Shaping an antibody interface against a FeoA family protein

The site on this FeoA family protein from Burkholderiales poses a mixed chemical problem. A loop of small residues exposes backbone groups that need hydrogen-bond partners, while the neighboring strands set nonpolar side chains among polar and charged ones. A binder must cover the first kind of side chain without stranding the second away from water.

The target sequence is: MRSRAGIPPHAHPPILPICSMLLSELPTGALAHVAQLQTRSADLDEAALQRLAELGFLPGEPVQVVQRGPGGREPLAVMVGDALFALRLAEAVCIEVALDGAAKLAEGQA

The starting antibody Fv is: VH: QVQLVQSGAEVKKPGASVKVSCKAFGYTFTLSSIHWVRQAPGQGLEWVGWIIPRIGYTNYAQKFQGRVTMTRDTSISTAYMELSRLRSDDTAVYYCARLLYGEDLLWIWGQGTMVTVSS VL: DIQMTQSPSSVSASVGDRVTIACRASESISKWLNWYQQRPGKAPQLLIYAASNLASGVPSRFSGSGSGTDFTLTINSLQPEDFATYYCQQYFDIPWTFGGGTKLEIK

Backbone model:
């Protein structure tokens, strides 16, 4: 067990692990990265997961929900890399994502 | 360190347009979304719309469709909201805000821009 | 759109009291709810994010709870500087929607 004792008030915080969640749970507009693909729906098989990977849902890829259907449900308009796709809820639950931490975003990139 | 700085107060006549700027400091502008929220005097908070600076994607609240345009200039890390055909009930403080998830330092609002529409 | 119903619209309380403000979403928003404090003439300031996380610099007498559709903000041991209007806000989906506000008046 190890705790982080006393972060200085104006020191740059360390990069911390970010808990993963399902793409379906990601707030609209939140920037995240794909963590992994895993079957979580009886309606999708390994071939469907392979198709998602071929569309660009690969570990490390930036991902963002830009719009949702009525009631915050489906379809989800999802940006992965520079491409926009409409996903069904059954597909979105198969995509695990991780939110970026504040330090990572503050480091900047073009 | 991380902050959003908005342009100054504006006084406009009905029928005119206003363009409010929101300049971002201390983070990579293209890695977040910018939202615009307004508050009329003595009233609650109202979402106007948002923009994804990296790709220029926008979405506007229904009541502002056709009158609002949100843009950005990524070279100077600045978002803009332009509201046209102003009416007296557009008098409000207009805020830009960014939404980053995680630690609370990621939740930043601009200082607000008072827009007054009067004849 | 996800509607946010906030109650009560106003409350009058004494210093030292415990005050609870409720917010209900028309659909599940998971934990993606903020609470704001707005003092007269000032911009709103974040108190609570993700339903229960205290924002930096906010006194520990403020707390938030809930998930799904029902959320509460609690102020323990009310202080005179807590005179303000409080708003909840969902950020699960666009449009962002806000509760109608609760004006807290000190007796």
């Amino acid at each position: 067990m190890r705790s982080r004792a006393g972060i200085p008030p104006h020191a740059h915080p360390p990069i911390l692990p970010i808990c993963s969640m399902l793409l379906s749970e990601l707030p609209t507009g939140a920037l995240a990265h794909v963590a992994q693909l895993q079957t979580r729906s009886a309606d999708l098989d390994e071939a469907a997961l392979q198709r998602l990977a071929e569309l660009g849902f690969l570990p490390g890829e930036p991902v963002q929900v830009v719009q949702r259907g009525p009631g915050g449900r489906e379809p989800l308009a999802v940006m992965v890399g520079d491409a926009l796709f409409a996903l069904r809820l059954a597909e979105a639950v198969c995509i695990e994502v991780a939110l970026d931490g504040a330090a990572k975003l503050a480091e900047g990139q073009a | 360190q991380v902050q959003l700085v908005q342009s100054g107060a504006e006084v406009k006549k009905p029928g005119a347009s206003v363009k409010v700027s929101c300049k971002a400091f201390g983070y990579t502008f293209t890695l977040s979304s910018i939202h615009w929220v307004r508050q009329a005097p003595g009233q609650g908070l109202e979402w106007v719309g948002w923009i994804i600076p990296r790709i220029g994607y926008t979405n506007y609240a229904q009541k502002f469709q056709g009158r609002v345009t949100m843009t950005r200039d990524t070279s100077i890390s600045t978002a803009y909201m332009e509201l046209s055909r102003l009416r007296s009930d557009d008098t409000a403080v207009y805020y830009c805000a960014r939404l980053l998830y995680g630690e609370d330092l990621l939740w930043i609002w601009g200082q607000g821009t008072m827009v007054t529409v009067s004849s | 759109d996800i509607q946010m119903t906030q109650s009560p619209s106003s409350v009058s309380a004494s210093v030292g009291d415990r005050v609870t403000i409720a917010c209900r979403a028309s659909e599940s928003i998971s934990k993606w709810l903020n609470w704001y404090q707005q003092r007269p003439g000032k911009a709103p300031q974040l108190l609570i994010y993700a339903a229960s996380n205290l924002a930096s610099g906010v006194p520990s007498r403020f707390s938030g709870s809930g998930s799904g559709t029902d959320f509460t903000l609690t102020i323990n041991s009310l202080q005179p500087e807590d005179f303000a209007t409080y708003y909840c806000q969902q950020y699960f989906d666009i449009p962002w929607t806000f509760g109608g506000g609760t004006k807290l008046e000190i007796k």

All structures and binding outcomes here come from computed models of the complex, not from measurements. Numbering is sequential along each chain. Antibody residues carry the label VH or VL, and unlabeled residues belong to the target.

Round 1 combines VH R54T, VH Y101L and VL F92L, and predicted affinity is compromised. VH Thr54 loses the arginine's salt bridge to Asp82 and hydrogen bond to the Gly81 backbone. Although the pose shifts, VH Leu101 still covers Pro27, Ala30 and Leu99, and VL Leu92 retains Thr28 and Arg68 while giving up Glu25. The lost charge pair may contribute, but its effect is not isolated.

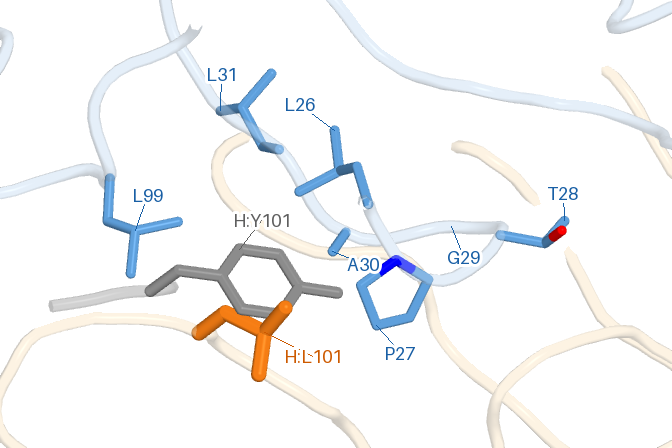
VH Y101L is shown near Pro27, Ala30 and Leu99, with the old side chain gray, the new one orange and target residues blue. Here and below, any dashes link polar atoms that lie close in one sampled model; only those that persist from model to model count as bonds in the text.

In round 2, with VH S33H, VL D93T and VL I94S, predicted binding is much lower. In the parent sequence, VH Ser33 hydrogen-bonds to Gln64 and the Gly29 backbone, VL Asp93 bonds to Thr28 and lies against Arg68, and VL Ile94 covers Thr28. Histidine may crowd the loop, but the variant cannot be placed reliably enough to tell.

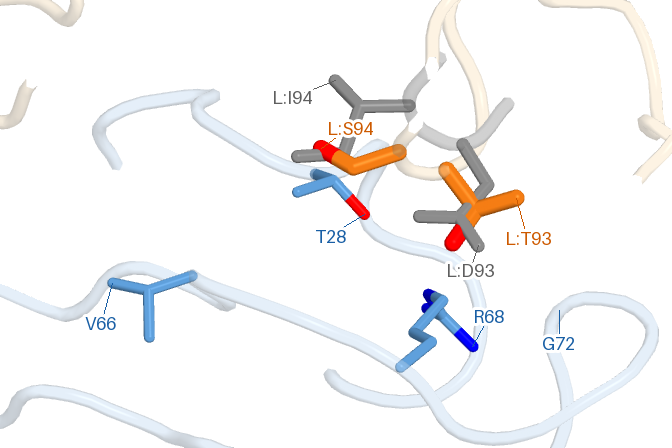
VL D93T and VL I94S are shown with Thr28, Val66, Arg68 and Gly72.

Round 3 introduces VH L31Y, VH L100Y and VL F92N, a set predicted to strongly disfavor binding. The two original leucines meet target Leu31 and Leu105, respectively, and VL Phe92 rests against Glu25 and Arg68. Each mutation adds polarity at a packing contact, a possible cost, though no dependable model of the new complex emerges.

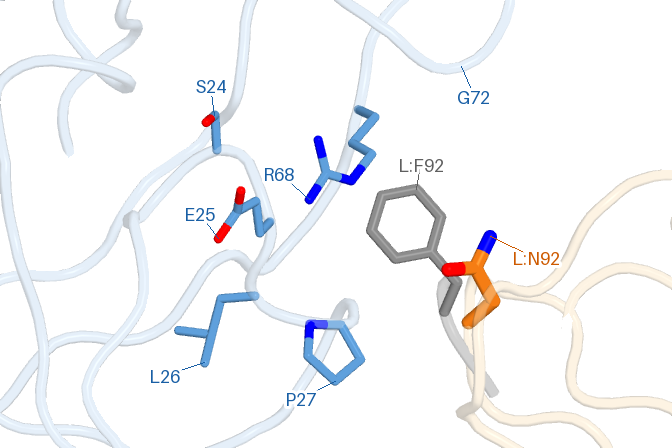
VL F92N appears beside Glu25, Pro27, Arg68 and Gly72.

The round 4 mutations, VH I52N, VH N59S and VL I94G, are expected to hinder complex formation severely. VH Asn52 exchanges packing against Gln64 and Val66 for a hydrogen bond to Gln64. In the altered pose, VH Ser59 loses a marginal contact with Gln67, and VL Gly94 only grazes Thr28. The new bond apparently cannot repay the lost nonpolar contact.

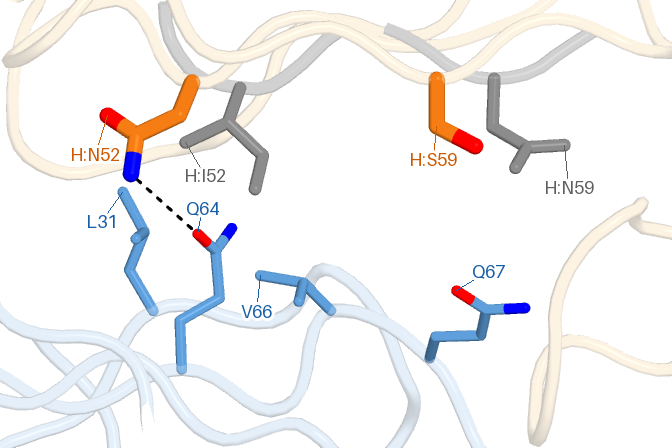
VH I52N and VH N59S are drawn with Gln64, Val66 and Gln67.

Round 5 tests VL F92K alone, and modelled affinity falls. Lysine preserves the main-chain hydrogen bonds to Thr28 but loses the ring's packing against Glu25 and Arg68. Elsewhere, contacts with Gln64, Gly71 and Gly81 disappear. A flat, neutral ring probably suits this surface better than a flexible cation next to an arginine.

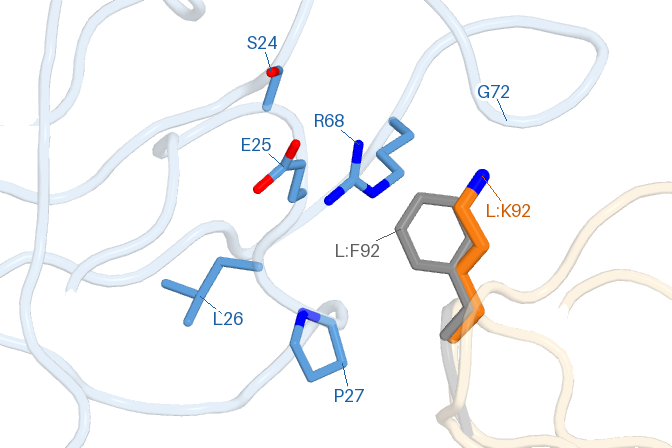
VL F92K is shown among Glu25, Pro27, Arg68 and Gly72.

For round 6, VH L100P, VH E103S and VH W107I, predicted binding is higher. All lie in CDR-H3. VH Pro100 gives up the leucine's contact with target Leu105, VH Ser103 newly brushes Ile18, Cys19 and Ala103, and VH position 107 stays off the target. The pose moves, bringing VH Leu99 against Gly29 while some packing on Ala30 and Thr28 is lost. These contacts do not explain the gain, though proline may favor a useful loop shape. All three mutations enter the parent sequence.

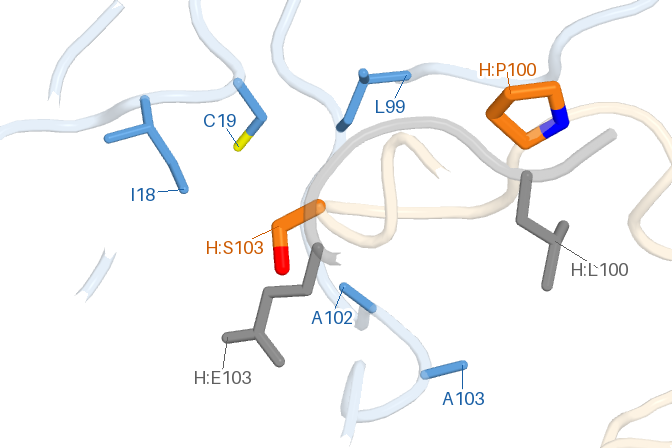
VH E103S and VH L100P are shown near Ile18, Cys19 and Ala103, with the old binder superimposed on the new pose.

In round 7, VH G102W, VL E27Y and VL L54Y have a neutral influence on computed binding. Despite its size, VH Trp102 only skims Leu99 and Ala103 in the shifted pose. VL Tyr27 meets Gly71 as glutamate does, and VL Tyr54 loses a faint contact with Glu107. The added rings seem to find little new surface, and they are not retained.

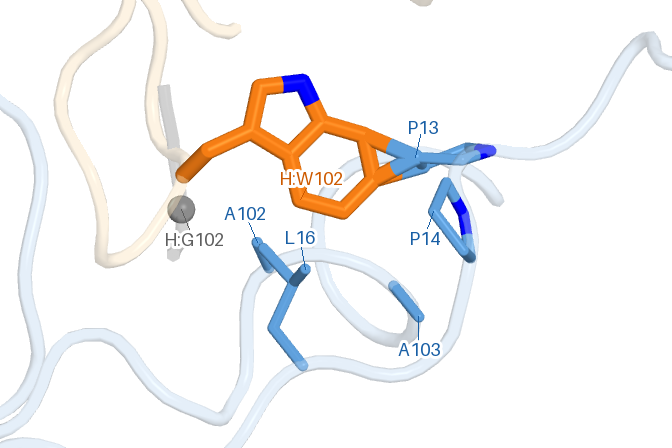
VH G102W appears near Pro14, Leu16 and Ala103, with the old binder laid onto the new pose.

Round 8, with VH S33I, VH R54Y and VH Y57N, is predicted to impair complex formation greatly. In the parent sequence, VH Ser33 sits lightly against Gly29, VH Arg54 bonds to Gln64 and pairs with Asp82, and VH Tyr57 bonds to Gln67. Crowding and lost polar partners are plausible causes, but the variant has no trustworthy pose.

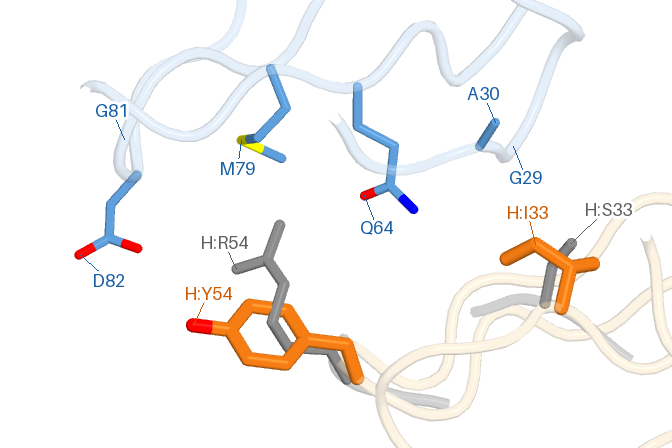
VH R54Y and VH S33I are shown near Gly29, Gln64 and Asp82, with the variant laid onto the earlier design's pose.

Round 9 makes the single mutation VH L99G, and predicted affinity improves. Glycine surrenders the leucine's contacts with Gly29 and Ala30, but the pose adjusts and VH Leu105 settles against Pro27 and Leu99. Removing a side chain may give CDR-H3 the room or flexibility to reach this nonpolar patch. The mutation joins the parent sequence.

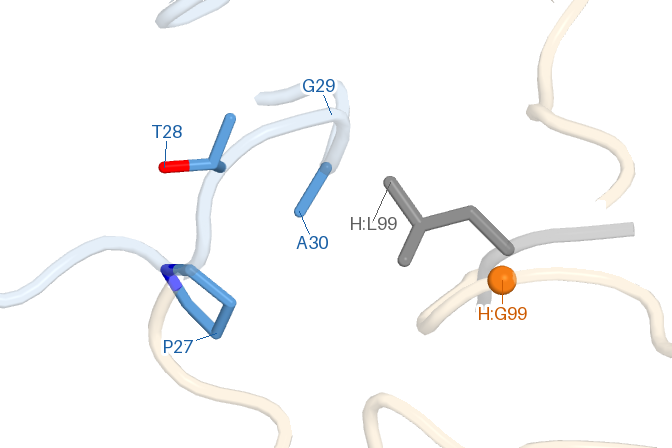
VH L99G is drawn beside Pro27, Thr28, Gly29 and Ala30.

With VH W50H, VH R54H and VH S103W in round 10, modelled binding is far lower. VH Trp50 spans Thr28, Gly29 and Val66, whereas the smaller histidine scarcely reaches Val66. VH His54 and VH Trp103, like their predecessors, make only glancing contacts. Loss of the broad indole is the likeliest explanation, although the pose also changes.

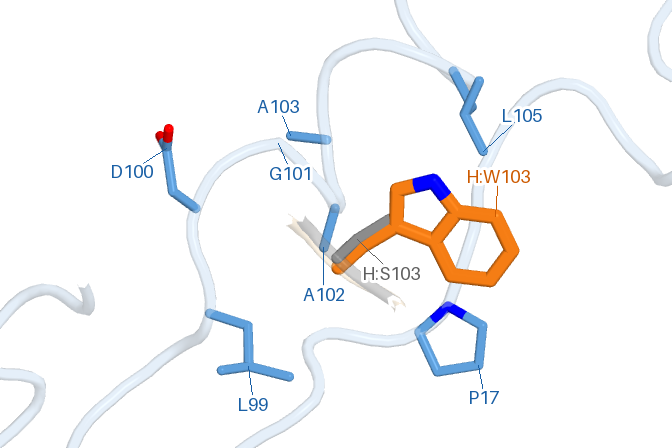
VH S103W is shown with Pro17, Leu99, Asp100 and Ala102.

Round 11 brings VH W50M, VH G102A and VL F92W, which are predicted to disfavor binding. VH Met50 keeps only a trace of contact with Val66, and VH Ala102 remains marginal at Leu99. VL Trp92 adds Leu26 and Pro27 but loses Gly72 and a hydrogen bond to Thr28. The shifted antibody gains packing at Met79 and Gln67 while releasing Gly71 and a bond to the Glu25 backbone, apparently a poor exchange.

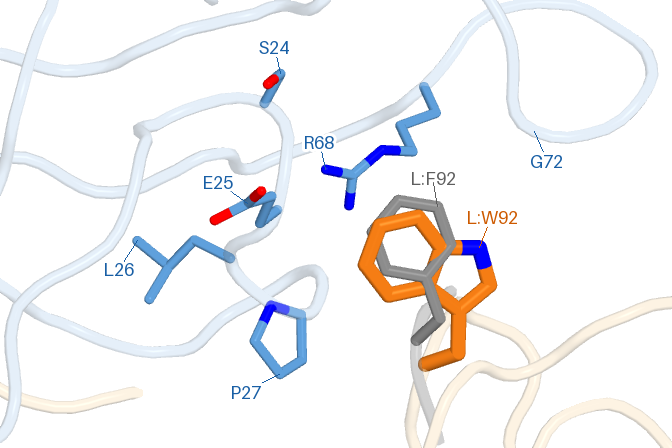
VL F92W appears with Glu25, Leu26, Pro27 and Arg68.

In round 12, VH R54S, VH G102S and VL Y91F are expected to leave complex formation essentially unaffected. VH Ser54 drops light contacts with Gln64, Met79 and Asp82, and VH Ser102 brushes Asp100 as well as Leu99. VL Phe91 sits more firmly on Pro27 than tyrosine does, and the new pose adds packing at Leu26 and Ala30. Gains may offset losses, and the parent sequence stands.

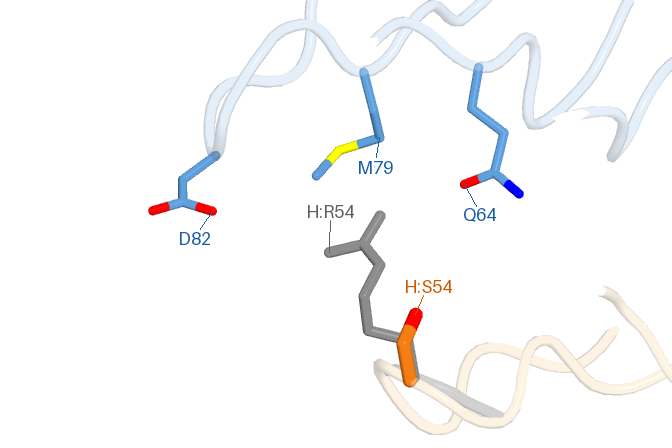
VH R54S is shown near Gln64, Met79 and Asp82.

Round 13 combines VH I52S, VL E27Y and VL F92Y, and predicted affinity is severely compromised. VL Tyr92 adds hydrogen bonds to Ser24, Arg68 and Gly72 but leaves Glu25, while VL Tyr27 keeps Gly71. VH Ser52 no longer covers Val66, and VH Trp50 loses Thr28. As in round 4, added hydrogen bonds seem not to compensate for lost packing.

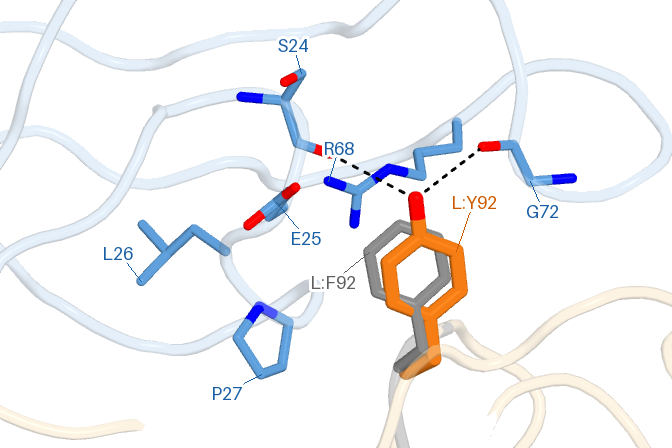
VL F92Y is drawn with Ser24, Glu25, Arg68 and Gly72.

For VH R54S alone, in round 14, computed binding is much lower. The arginine's light contacts with Gln64, Met79 and Asp82 vanish, the pose moves, and VH Leu31 separates from target Leu31. These modest losses do not fully explain so large a drop. The same mutation is tolerated in round 12, suggesting that its companions there compensate.

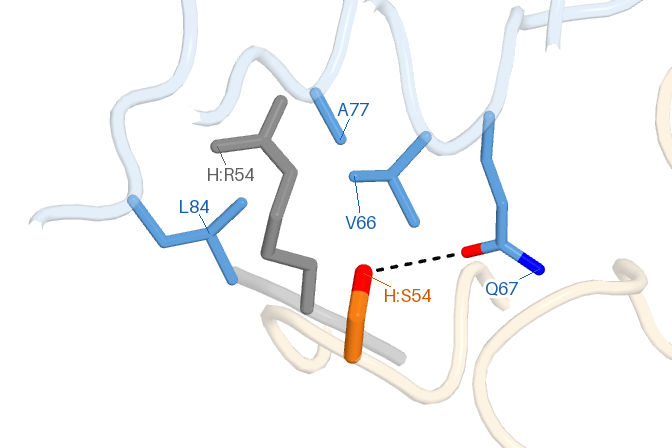
VH R54S appears with Val66, Gln67, Ala77 and Leu84, with the old binder superimposed on the new pose.

In round 15, VH G26F has a neutral influence on predicted binding. Neither residue makes lasting contact with the target from this CDR-H1 position, so the ring presumably has nothing to cover. The parent sequence is kept.

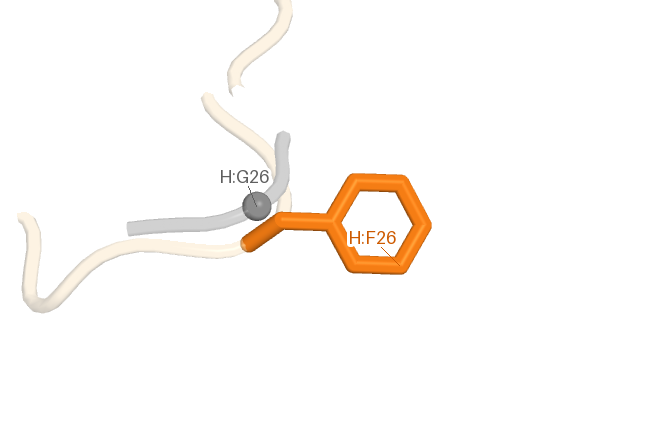
VH G26F is shown with no target residue close enough to draw.

The round 16 mutations, VH S33T, VH Y57I and VH S103Y, are expected to leave complex formation about the same. VH Thr33 firms up contact with Gly29, VH Ile57 trades a hydrogen bond to Gln67 for packing against Val66, and VH Tyr103 rests on Pro17 instead of grazing Leu99 and Asp100. The exchanges appear to balance, and none is carried forward.

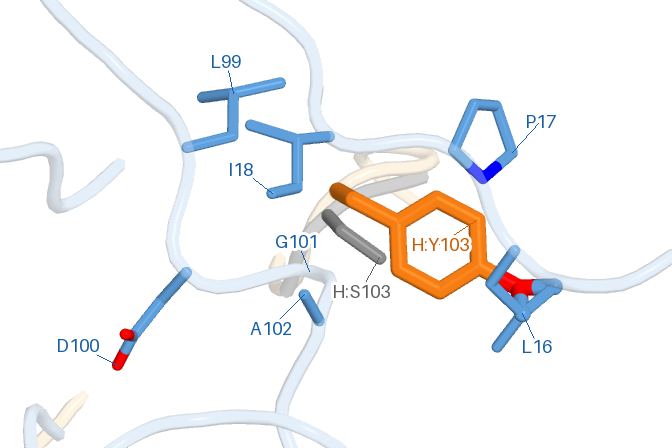
VH S103Y is drawn near Pro17, Leu99 and Asp100.

The best design overall is that of round 9, carrying VH L99G, L100P, E103S and W107I. Its interface is modelled with confidence, and its predicted binding is far better than that of the starting Fv.

Its sequence is: VH: QVQLVQSGAEVKKPGASVKVSCKAFGYTFTLSSIHWVRQAPGQGLEWVGWIIPRIGYTNYAQKFQGRVTMTRDTSISTAYMELSRLRSDDTAVYYCARGPYGSDLLIIWGQGTMVTVSS VL: DIQMTQSPSSVSASVGDRVTIACRASESISKWLNWYQQRPGKAPQLLIYAASNLASGVPSRFSGSGSGTDFTLTINSLQPEDFATYYCQQYFDIPWTFGGGTKLEIK

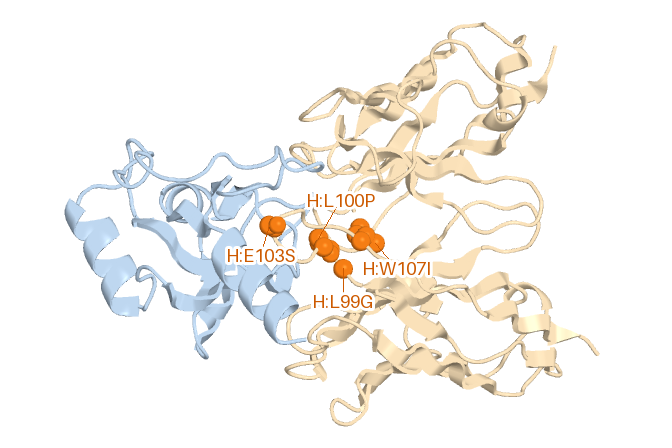
The whole final complex shows the target in pale blue and the binder in pale orange, with side chains that differ from the start as orange spheres.

Against this target, the predictions favor nonpolar cover around the loop from Glu25 to Leu31, together with hydrogen bonds to it. VH Trp50 supplies a broad ring over Thr28, Gly29 and Val66, supported by aliphatic VH Ile52 at Val66, VH Leu31 at target Leu31, and VH Leu105 at Pro27 and Leu99. VL Trp32 covers Met21 and Pro27, while VL Phe92 lies against Glu25, Arg68 and Gly72. Thr28 takes hydrogen bonds from VL Asp93 and the VL Phe92 backbone. The models also favor glycine at VH 99 within the altered CDR-H3, and arginine at VH 54 unless other mutations compensate.

They argue against lysine at VL 92 and, on the weaker evidence of combined mutations, against other replacements there, smaller residues at VH 50, polar ones at VH 52 and anything bulkier than threonine at VH 33. Extra aromatic bulk at the rim brings no predicted gain.